Side-chain substitutions in a minibinder against a Bacteroidota response regulator

The target was a two-component response regulator from Bacteroidota, possibly a single domain of the full protein.

Target sequence: MKKILLVDDEPNIIMALEYTLRKNNYNIFIARDGEEAILLSEKLQPDLIILDIMMPKVDGYEVLEYLRQHETLKYTTQTIIISAKQKETDVQKALSLGAKEYIKKPFSMKKLLNTVTDLLTPNQ

The binder was an 86-residue miniprotein.

Starting sequence: MKEFTKKQLINLLIFLMKMYADYYLDEDASEKFRKEVKKEIKKLVNKKAKNLSYGDLVEEVFGDNDDMQDDVLEVIDKVKKKNKLN

Co-folded model of the target and the binder:
Amino acid sequence: MKKILLVDDEPNIIMALEYTLRKNNYNIFIARDGEEAILLSEKLQPDLIILDIMMPKVDGYEVLEYLRQHETLKYTTQTIIISAKQKETDVQKALSLGAKEYIKKPFSMKKLLNTVTDLLTPNQ
Amino acid sequence: MKEFTKKQLINLLIFLMKMYADYYLDEDASEKFRKEVKKEIKKLVNKKAKNLSYGDLVEEVFGDNDDMQDDVLEVIDKVKKKNKLN
Repeated sequence: MKKILLVDDEPNIIMALEYTLRKNNYNIFIARDGEEAILLSEKLQPDLIILDIMMPKVDGYEVLEYLRQHETLKYTTQTIIISAKQKETDVQKALSLGAKEYIKKPFSMKKLLNTVTDLLTPNQ
Repeated sequence: MKEFTKKQLINLLIFLMKMYADYYLDEDASEKFRKEVKKEIKKLVNKKAKNLSYGDLVEEVFGDNDDMQDDVLEVIDKVKKKNKLN
């Protein structure tokens, strides 16, 4: 069962993502800020992190930078960014830091699930 | 797996529609106009939800968002027209 770490401080987003992904047989863990995300990434070594950029304390760019420089997680953990930031420079910054996908808010749970499935499911 | 209550589904639908409203509203839209749109979204969802089954609400929240987006755009247009007449 693939491990997914959800990183967002918005309870409604977390509730919807957790429901959608658990229903599709993913093992879900939750961090409410970037500091907790880093801690849980070390402990859990998730297969995927779904990461909001706009967070208190440690933001999503800082989490991406941490993962990019990490000895093992940089090879084992994929990252999807979800963000209200719409500018192409924001998208390119996230991709340059190693994000696999960038999903702009607003998004449907169906689109999010399709993206997750494409990243975590070997070619079927 | 934990099931949502009908009230939780209604609140999620309102939240998602408010996100689409924030996306569609111009950067220079006044805070008063933004609040009016969000107020009308809440009214629309509560009225609509009275006639929807639990399964229909699940589809509204977790399905594709075409109807949700159309409803948001209609609310924005309605509030714009109302404000123009004043």

The target site joined a helical face, running from Asn12 through Ala16 and Tyr19 to Lys23, with the loop from Lys105 to Ser108 and the adjoining Met109. The binder met it with its N-terminal loop, first helix and residues around the end of its third helix. All structures were computed, and every effect on binding came from a calculated interface score rather than an experiment. Each round made substitutions in the running best, initially the starting design.

1. Valine in place of Phe15, with tryptophan in place of Asp64, was far inferior by the score. Phe15, in the binder's first helix, had rested on the target's Glu10, Asn12 and Ile13, while loop residue Asp64 only grazed its Lys110. The variant had no reliable pose. Valine's short reach may have left a gap, although the bulky tryptophan could also have been responsible.

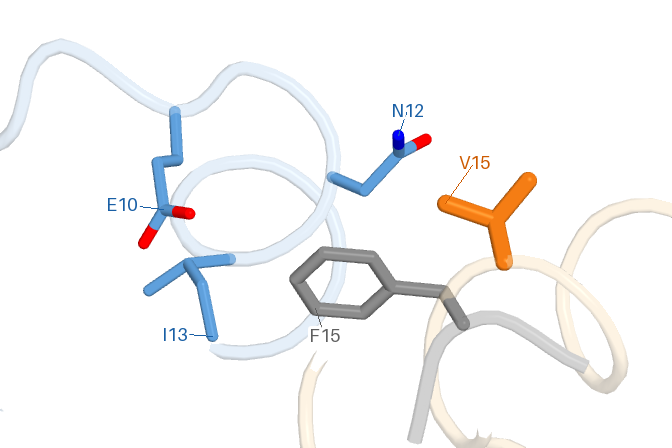
Valine in place of Phe15 near the target's Glu10, Asn12 and Ile13, with the old side chain gray, the new one orange and target residues blue. In every panel, a dashed line is a polar contact in that particular model; some don't hold up in repeat predictions, and the text doesn't count them.

2. With isoleucine in place of Leu12 and tryptophan in place of Phe15, predicted binding was much weaker. These first-helix neighbors had shared the target's Asn12, with Leu12 also covering its Ala16. The model could no longer place the binder with confidence. The larger ring may have crowded the site, but the two effects could not be separated.

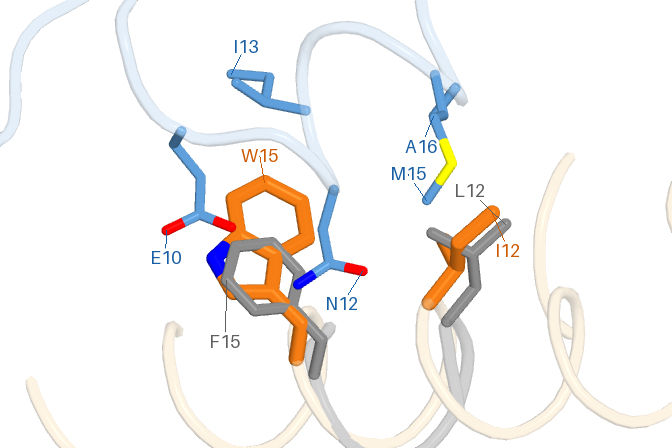
Isoleucine in place of Leu12 and tryptophan in place of Phe15, near the target's Asn12, Ile13 and Ala16.

3. Glutamate in place of Met1 was inferior by the score. The N-terminal methionine had lain against the target's Tyr19, Arg22 and Lys23, whereas glutamate kept no lasting contact. Despite the positive charges nearby, this spot seemed to favor nonpolar packing, which a tyrosine ring and the hydrocarbon stems of arginine and lysine can all support.

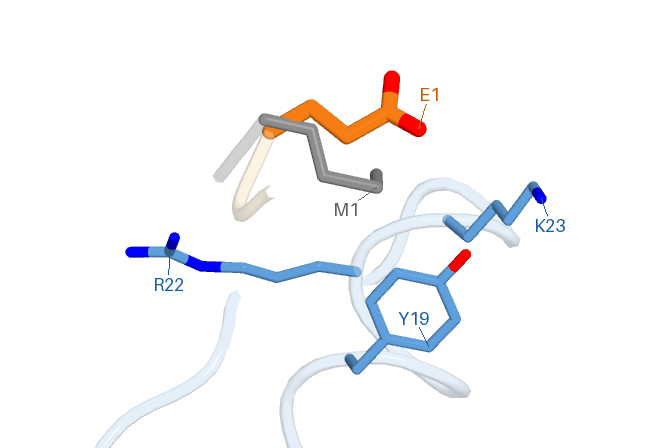
Glutamate in place of Met1, beside the target's Tyr19, Arg22 and Lys23.

4. Leucine in place of Tyr20 made predicted binding much weaker. The tyrosine had reached from the first helix to the target's Pro106, and without it the pose was uncertain. Aromatic rings stack well on proline, and leucine, though hydrophobic, probably lacked the necessary flat face.

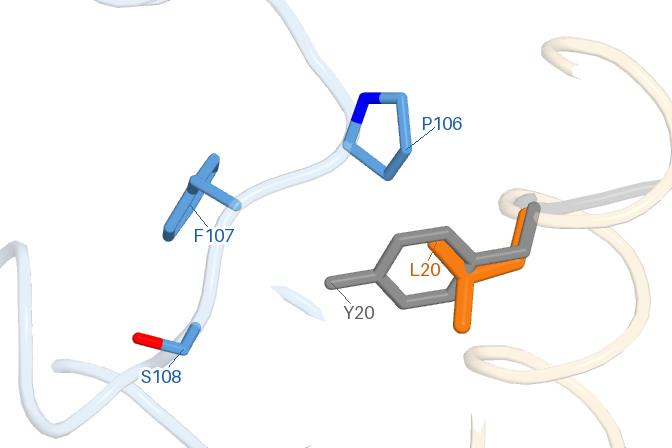
Leucine in place of Tyr20, near the target's Pro106, Phe107 and Ser108.

5. Leucine in place of Phe15, together with methionine in place of Tyr20, proved far inferior by the score. The first helix lost both the ring by the target's Ile13 and the ring on its Pro106, and no dependable pose emerged. Hydrophobicity alone was apparently insufficient at one or both positions.

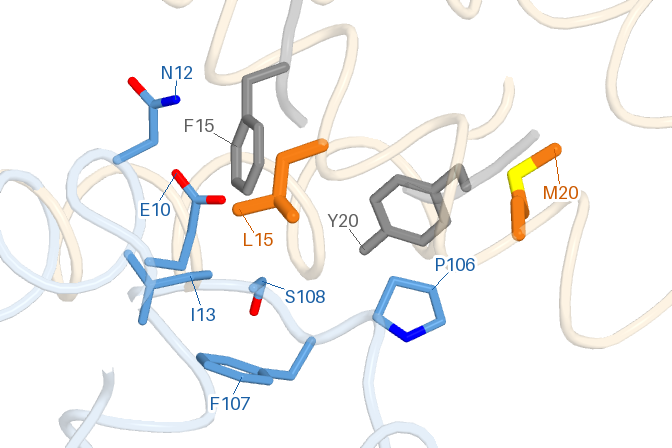
Leucine in place of Phe15 and methionine in place of Tyr20, overlaid on the earlier pose near the target's Ile13 and Pro106.

6. Predicted binding was far weaker with glutamate in place of Phe4 and tyrosine in place of Phe62. Phe4, in the N-terminal loop, had covered the target's Met15 and Tyr19, and Phe62, in the third helix, its Ala16, Tyr19 and Met109. The binder's placement became unreliable. Both substitutions brought polar groups to largely nonpolar surfaces, where shedding water may have gone unrepaid.

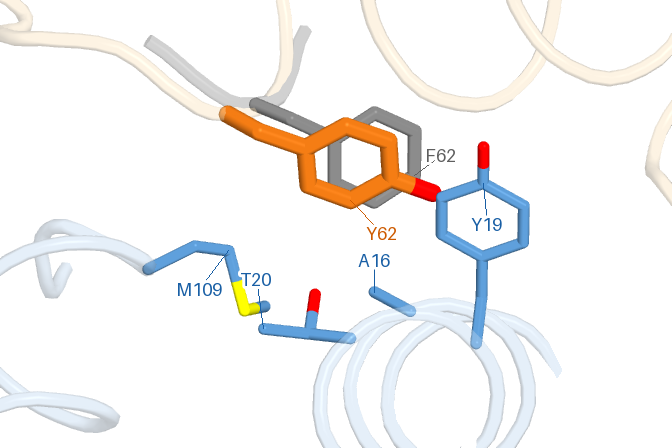
Tyrosine in place of Phe62, near the target's Ala16, Tyr19, Thr20 and Met109.

7. Arginine in place of Leu12, paired with asparagine in place of Asp64, was much inferior by the score. No trustworthy pose remained. A long, charged side chain plausibly fitted poorly where leucine had met the target's Asn12 and Ala16, though the asparagine also removed a negative charge near its Lys110.

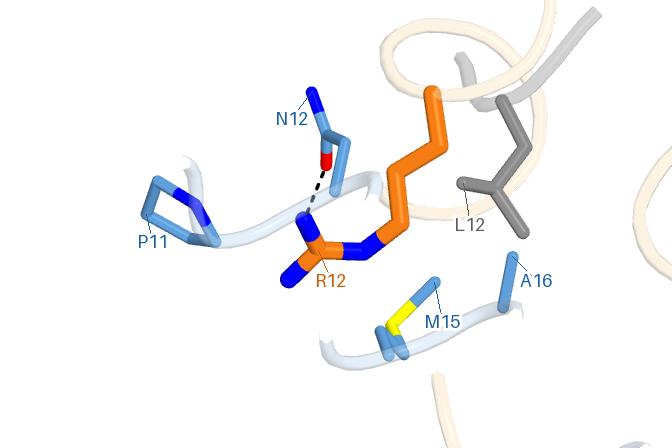
Arginine in place of Leu12, by the target's Pro11, Asn12, Met15 and Ala16.

8. Alanine in place of Leu12 and glutamate in place of Asp64 gave much weaker predicted binding. The pose was again unresolved. Because glutamate preserved the charge at a marginal contact, the likelier cause was the loss of leucine's bulk over the target's Ala16, but neither substitution was tested alone.

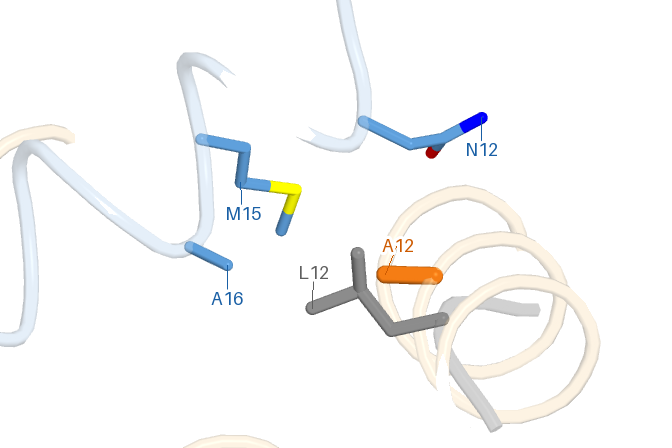
Alanine in place of Leu12, by the target's Asn12, Met15 and Ala16.

9. Leucine in place of Phe4 was superior by the score and became the running best. It kept the loop's contacts with the target's Met15 and Tyr19. In addition, the binder's Glu3 formed a hydrogen bond to that tyrosine, and its Gln8 settled against the methionine. The smaller, still nonpolar side chain may have let its neighbors approach more closely.

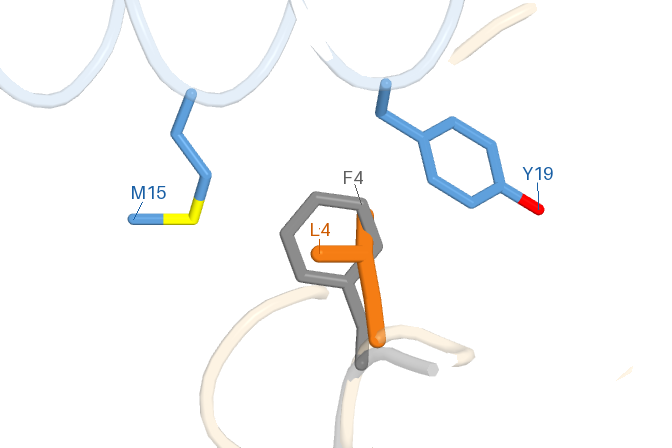
Leucine in place of Phe4, with the target's Met15 and Tyr19.

10. Glutamate in place of Asp56 left predicted binding essentially unchanged and was not kept. Neither side chain at this third-helix position touched the target consistently. A salt bridge appeared elsewhere, between the binder's Glu3 and the target's Lys23, without a discernible net benefit.

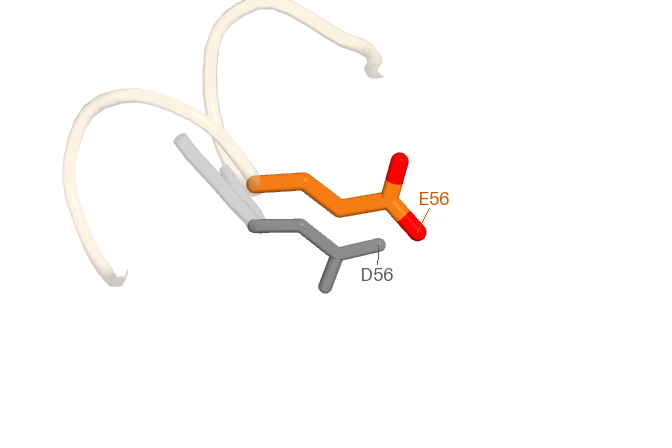
Glutamate in place of Asp56, with no target residue close enough to be drawn.

11. The variant with threonine in place of Glu3 and tyrosine in place of Leu4 was far inferior by the score. It yielded no credible pose. Threonine may have been too short to preserve the hydrogen bond to the target's Tyr19, while tyrosine added bulk and a hydroxyl where leucine had met its Met15 and Tyr19.

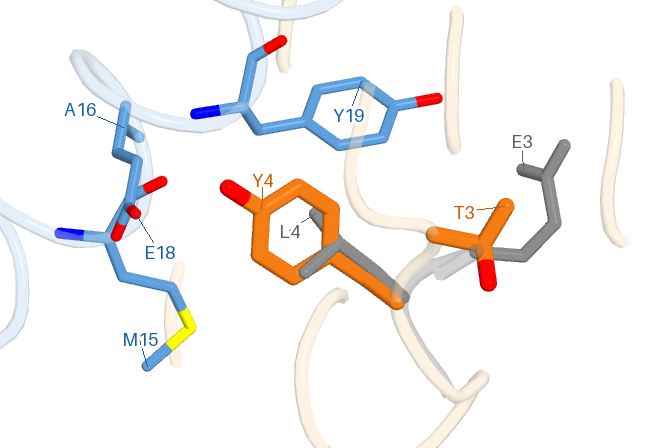
Threonine in place of Glu3 and tyrosine in place of Leu4, overlaid on the earlier pose near the target's Met15 and Tyr19.

12. Valine in place of Met1, with isoleucine in place of Leu12, made predicted binding stronger, and both entered the running best. Valine touched the target's Tyr19 and Arg22 and regained Lys23, which the methionine had by then left. Isoleucine kept the target's Met15 and Ala16 but released Asn12, while the binder's Met19 shifted from the target's Ile13 to Phe107. Compact, branched side chains may have fitted better, though the credit could not be divided. Isoleucine's tolerance here pointed to the tryptophan as the problem in round 2.

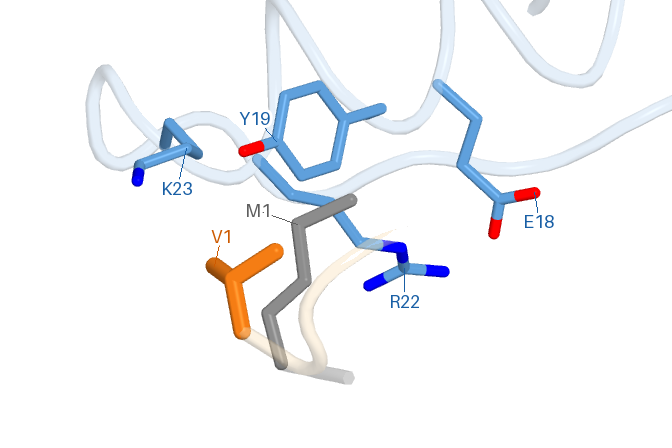
Valine in place of Met1, near the target's Glu18, Tyr19, Arg22 and Lys23.

13. Tryptophan in place of Glu3 was far inferior by the score. The new ring lay against the target's Tyr19 and Lys23, but the hydrogen bond to Tyr19 disappeared, and the binder's Val1 lost its hold on the target's Tyr19, Arg22 and Lys23. The tryptophan apparently gained its contacts by displacing a useful neighbor.

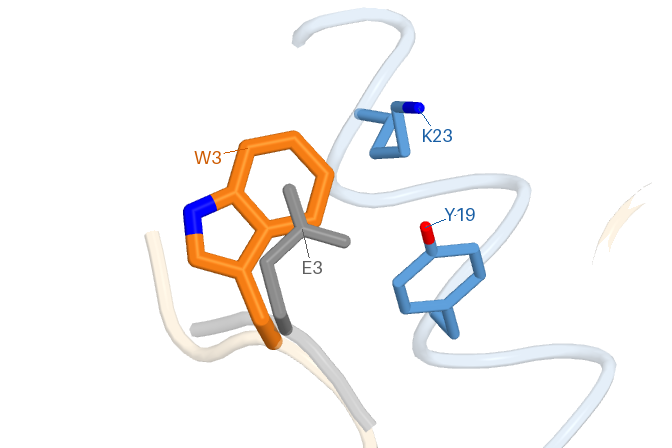
Tryptophan in place of Glu3, with the target's Tyr19 and Lys23.

14. Much weaker predicted binding followed from tyrosine in place of Leu4 and serine in place of Tyr23. The model found no convincing pose. Serine removed a first-helix ring that had touched the target's Gln86 and Pro106, and the tyrosine may have fitted poorly by its Met15 and Tyr19. Either could have accounted for the loss.

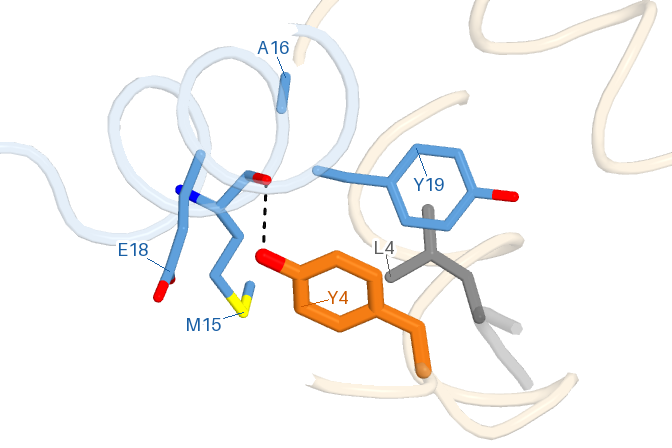
Tyrosine in place of Leu4, near the target's Met15, Ala16, Glu18 and Tyr19.

15. Glutamine in place of Leu4, alongside asparagine in place of Phe15, was markedly inferior by the score. The docking became uncertain. Polar amides replaced the nonpolar groups that had covered the target's Met15 and Ile13, probably weakening the packing along that helix.

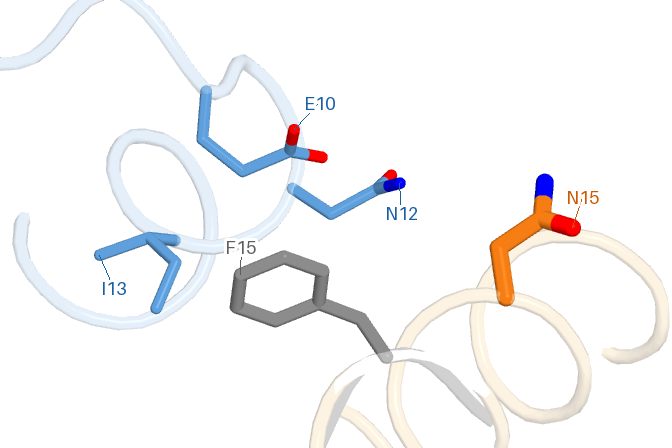
Asparagine in place of Phe15, near the target's Glu10, Asn12 and Ile13.

16. With phenylalanine in place of Leu16 and glutamate in place of Met19, predicted binding was stronger, and the pair joined the running best. Leucine had only brushed the target's Met109, whereas phenylalanine reached from the first helix to both Met109 and Ala16. Methionine had lain on the target's Lys105, Pro106 and Phe107, but glutamate merely skimmed the first two. The binder's Ile12 also recovered the target's Asn12. The ring filling a nonpolar gap was a plausible explanation, although it was never tested alone.

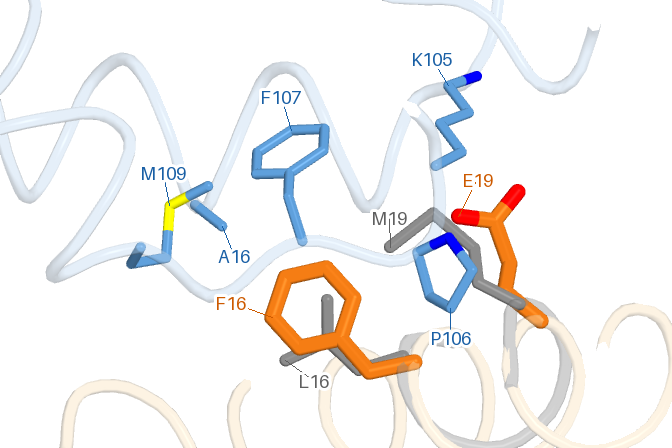
Phenylalanine in place of Leu16 and glutamate in place of Met19, near the target's Ala16, Lys105, Pro106 and Met109.

17. Lysine in place of Phe15, with proline in place of Gly63, was far inferior by the score. Phenylalanine had covered the target's Glu10 and Asn12, and the loop glycine had lightly touched its Lys110. No reliable pose showed whether lysine could pair with that glutamate. The missing ring, or proline's restriction of the backbone, may have been responsible.

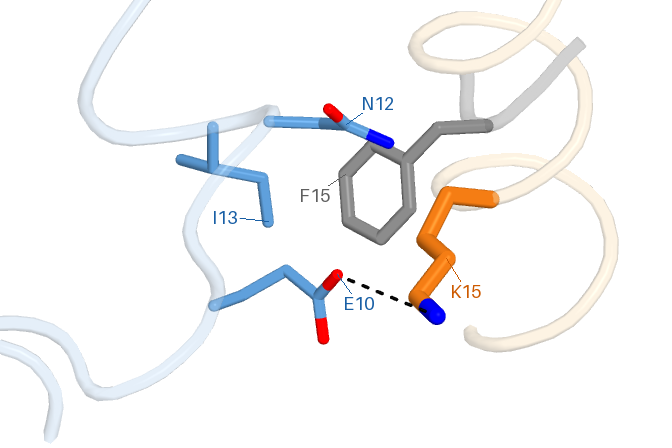
Lysine in place of Phe15, near the target's Glu10, Asn12 and Ile13.

18. Tryptophan in place of Tyr20 and arginine in place of Leu73 left predicted binding about level, so neither was carried forward. Tryptophan sat on the target's Pro106 as tyrosine had, consistent with an aromatic preference there. Position 73, in the fourth helix, had no persistent target contact before or after.

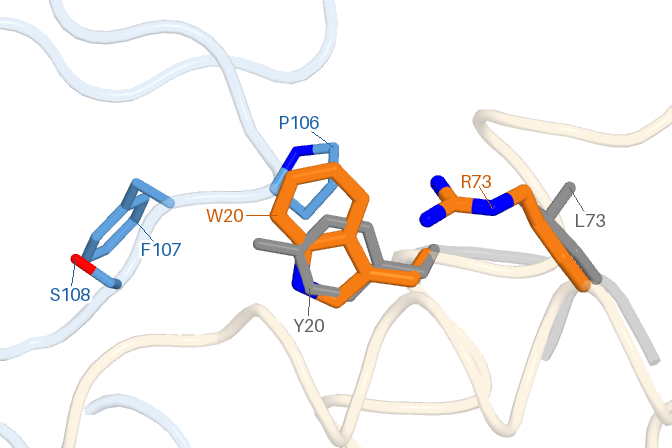
Tryptophan in place of Tyr20 and arginine in place of Leu73, with the target's Pro106, Phe107 and Ser108.

The best design overall came from round 16 and carried Val1, Leu4, Ile12, Phe16 and Glu19. It was far superior to the start by the score, and its interface was modelled with confidence.

Final sequence: VKELTKKQLINILIFFMKEYADYYLDEDASEKFRKEVKKEIKKLVNKKAKNLSYGDLVEEVFGDNDDMQDDVLEVIDKVKKKNKLN

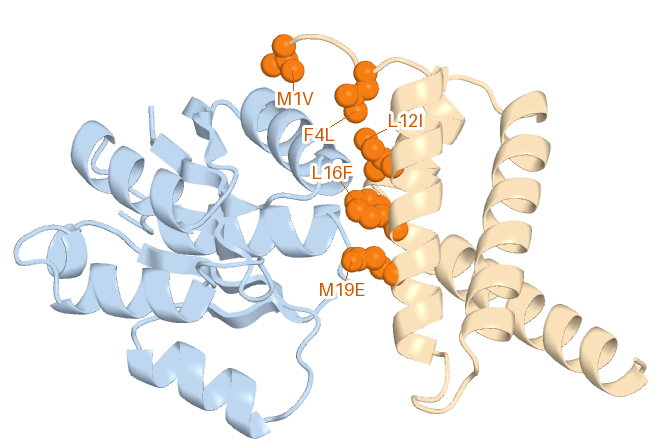
The final complex, with the target pale blue, the binder pale orange and the side chains that differ from the start as orange spheres.

The predictions favored nonpolar cover for the target's Met15, Ala16, Tyr19 and Met109. The binder supplied it through medium-sized aliphatic side chains at positions 4 and 12 and phenylalanines at 16 and 62. At the edge, Val1 lay on the target's Tyr19, Arg22 and Lys23, while Glu3 formed a hydrogen bond to that tyrosine and a salt bridge to that lysine. The target's Pro106 appeared to want an aromatic partner at binder position 20, supported by the binder's Tyr23. Phe15 seemed worth keeping against the target's Glu10 and Asn12, since every variant replacing it fared much worse, though always with a second substitution.

The clearest things to avoid were glutamate at binder position 1, tryptophan at 3 and leucine at 20. On the less direct evidence of paired substitutions, the predictions also disfavored polar side chains at 4, and a tiny or charged one at 12.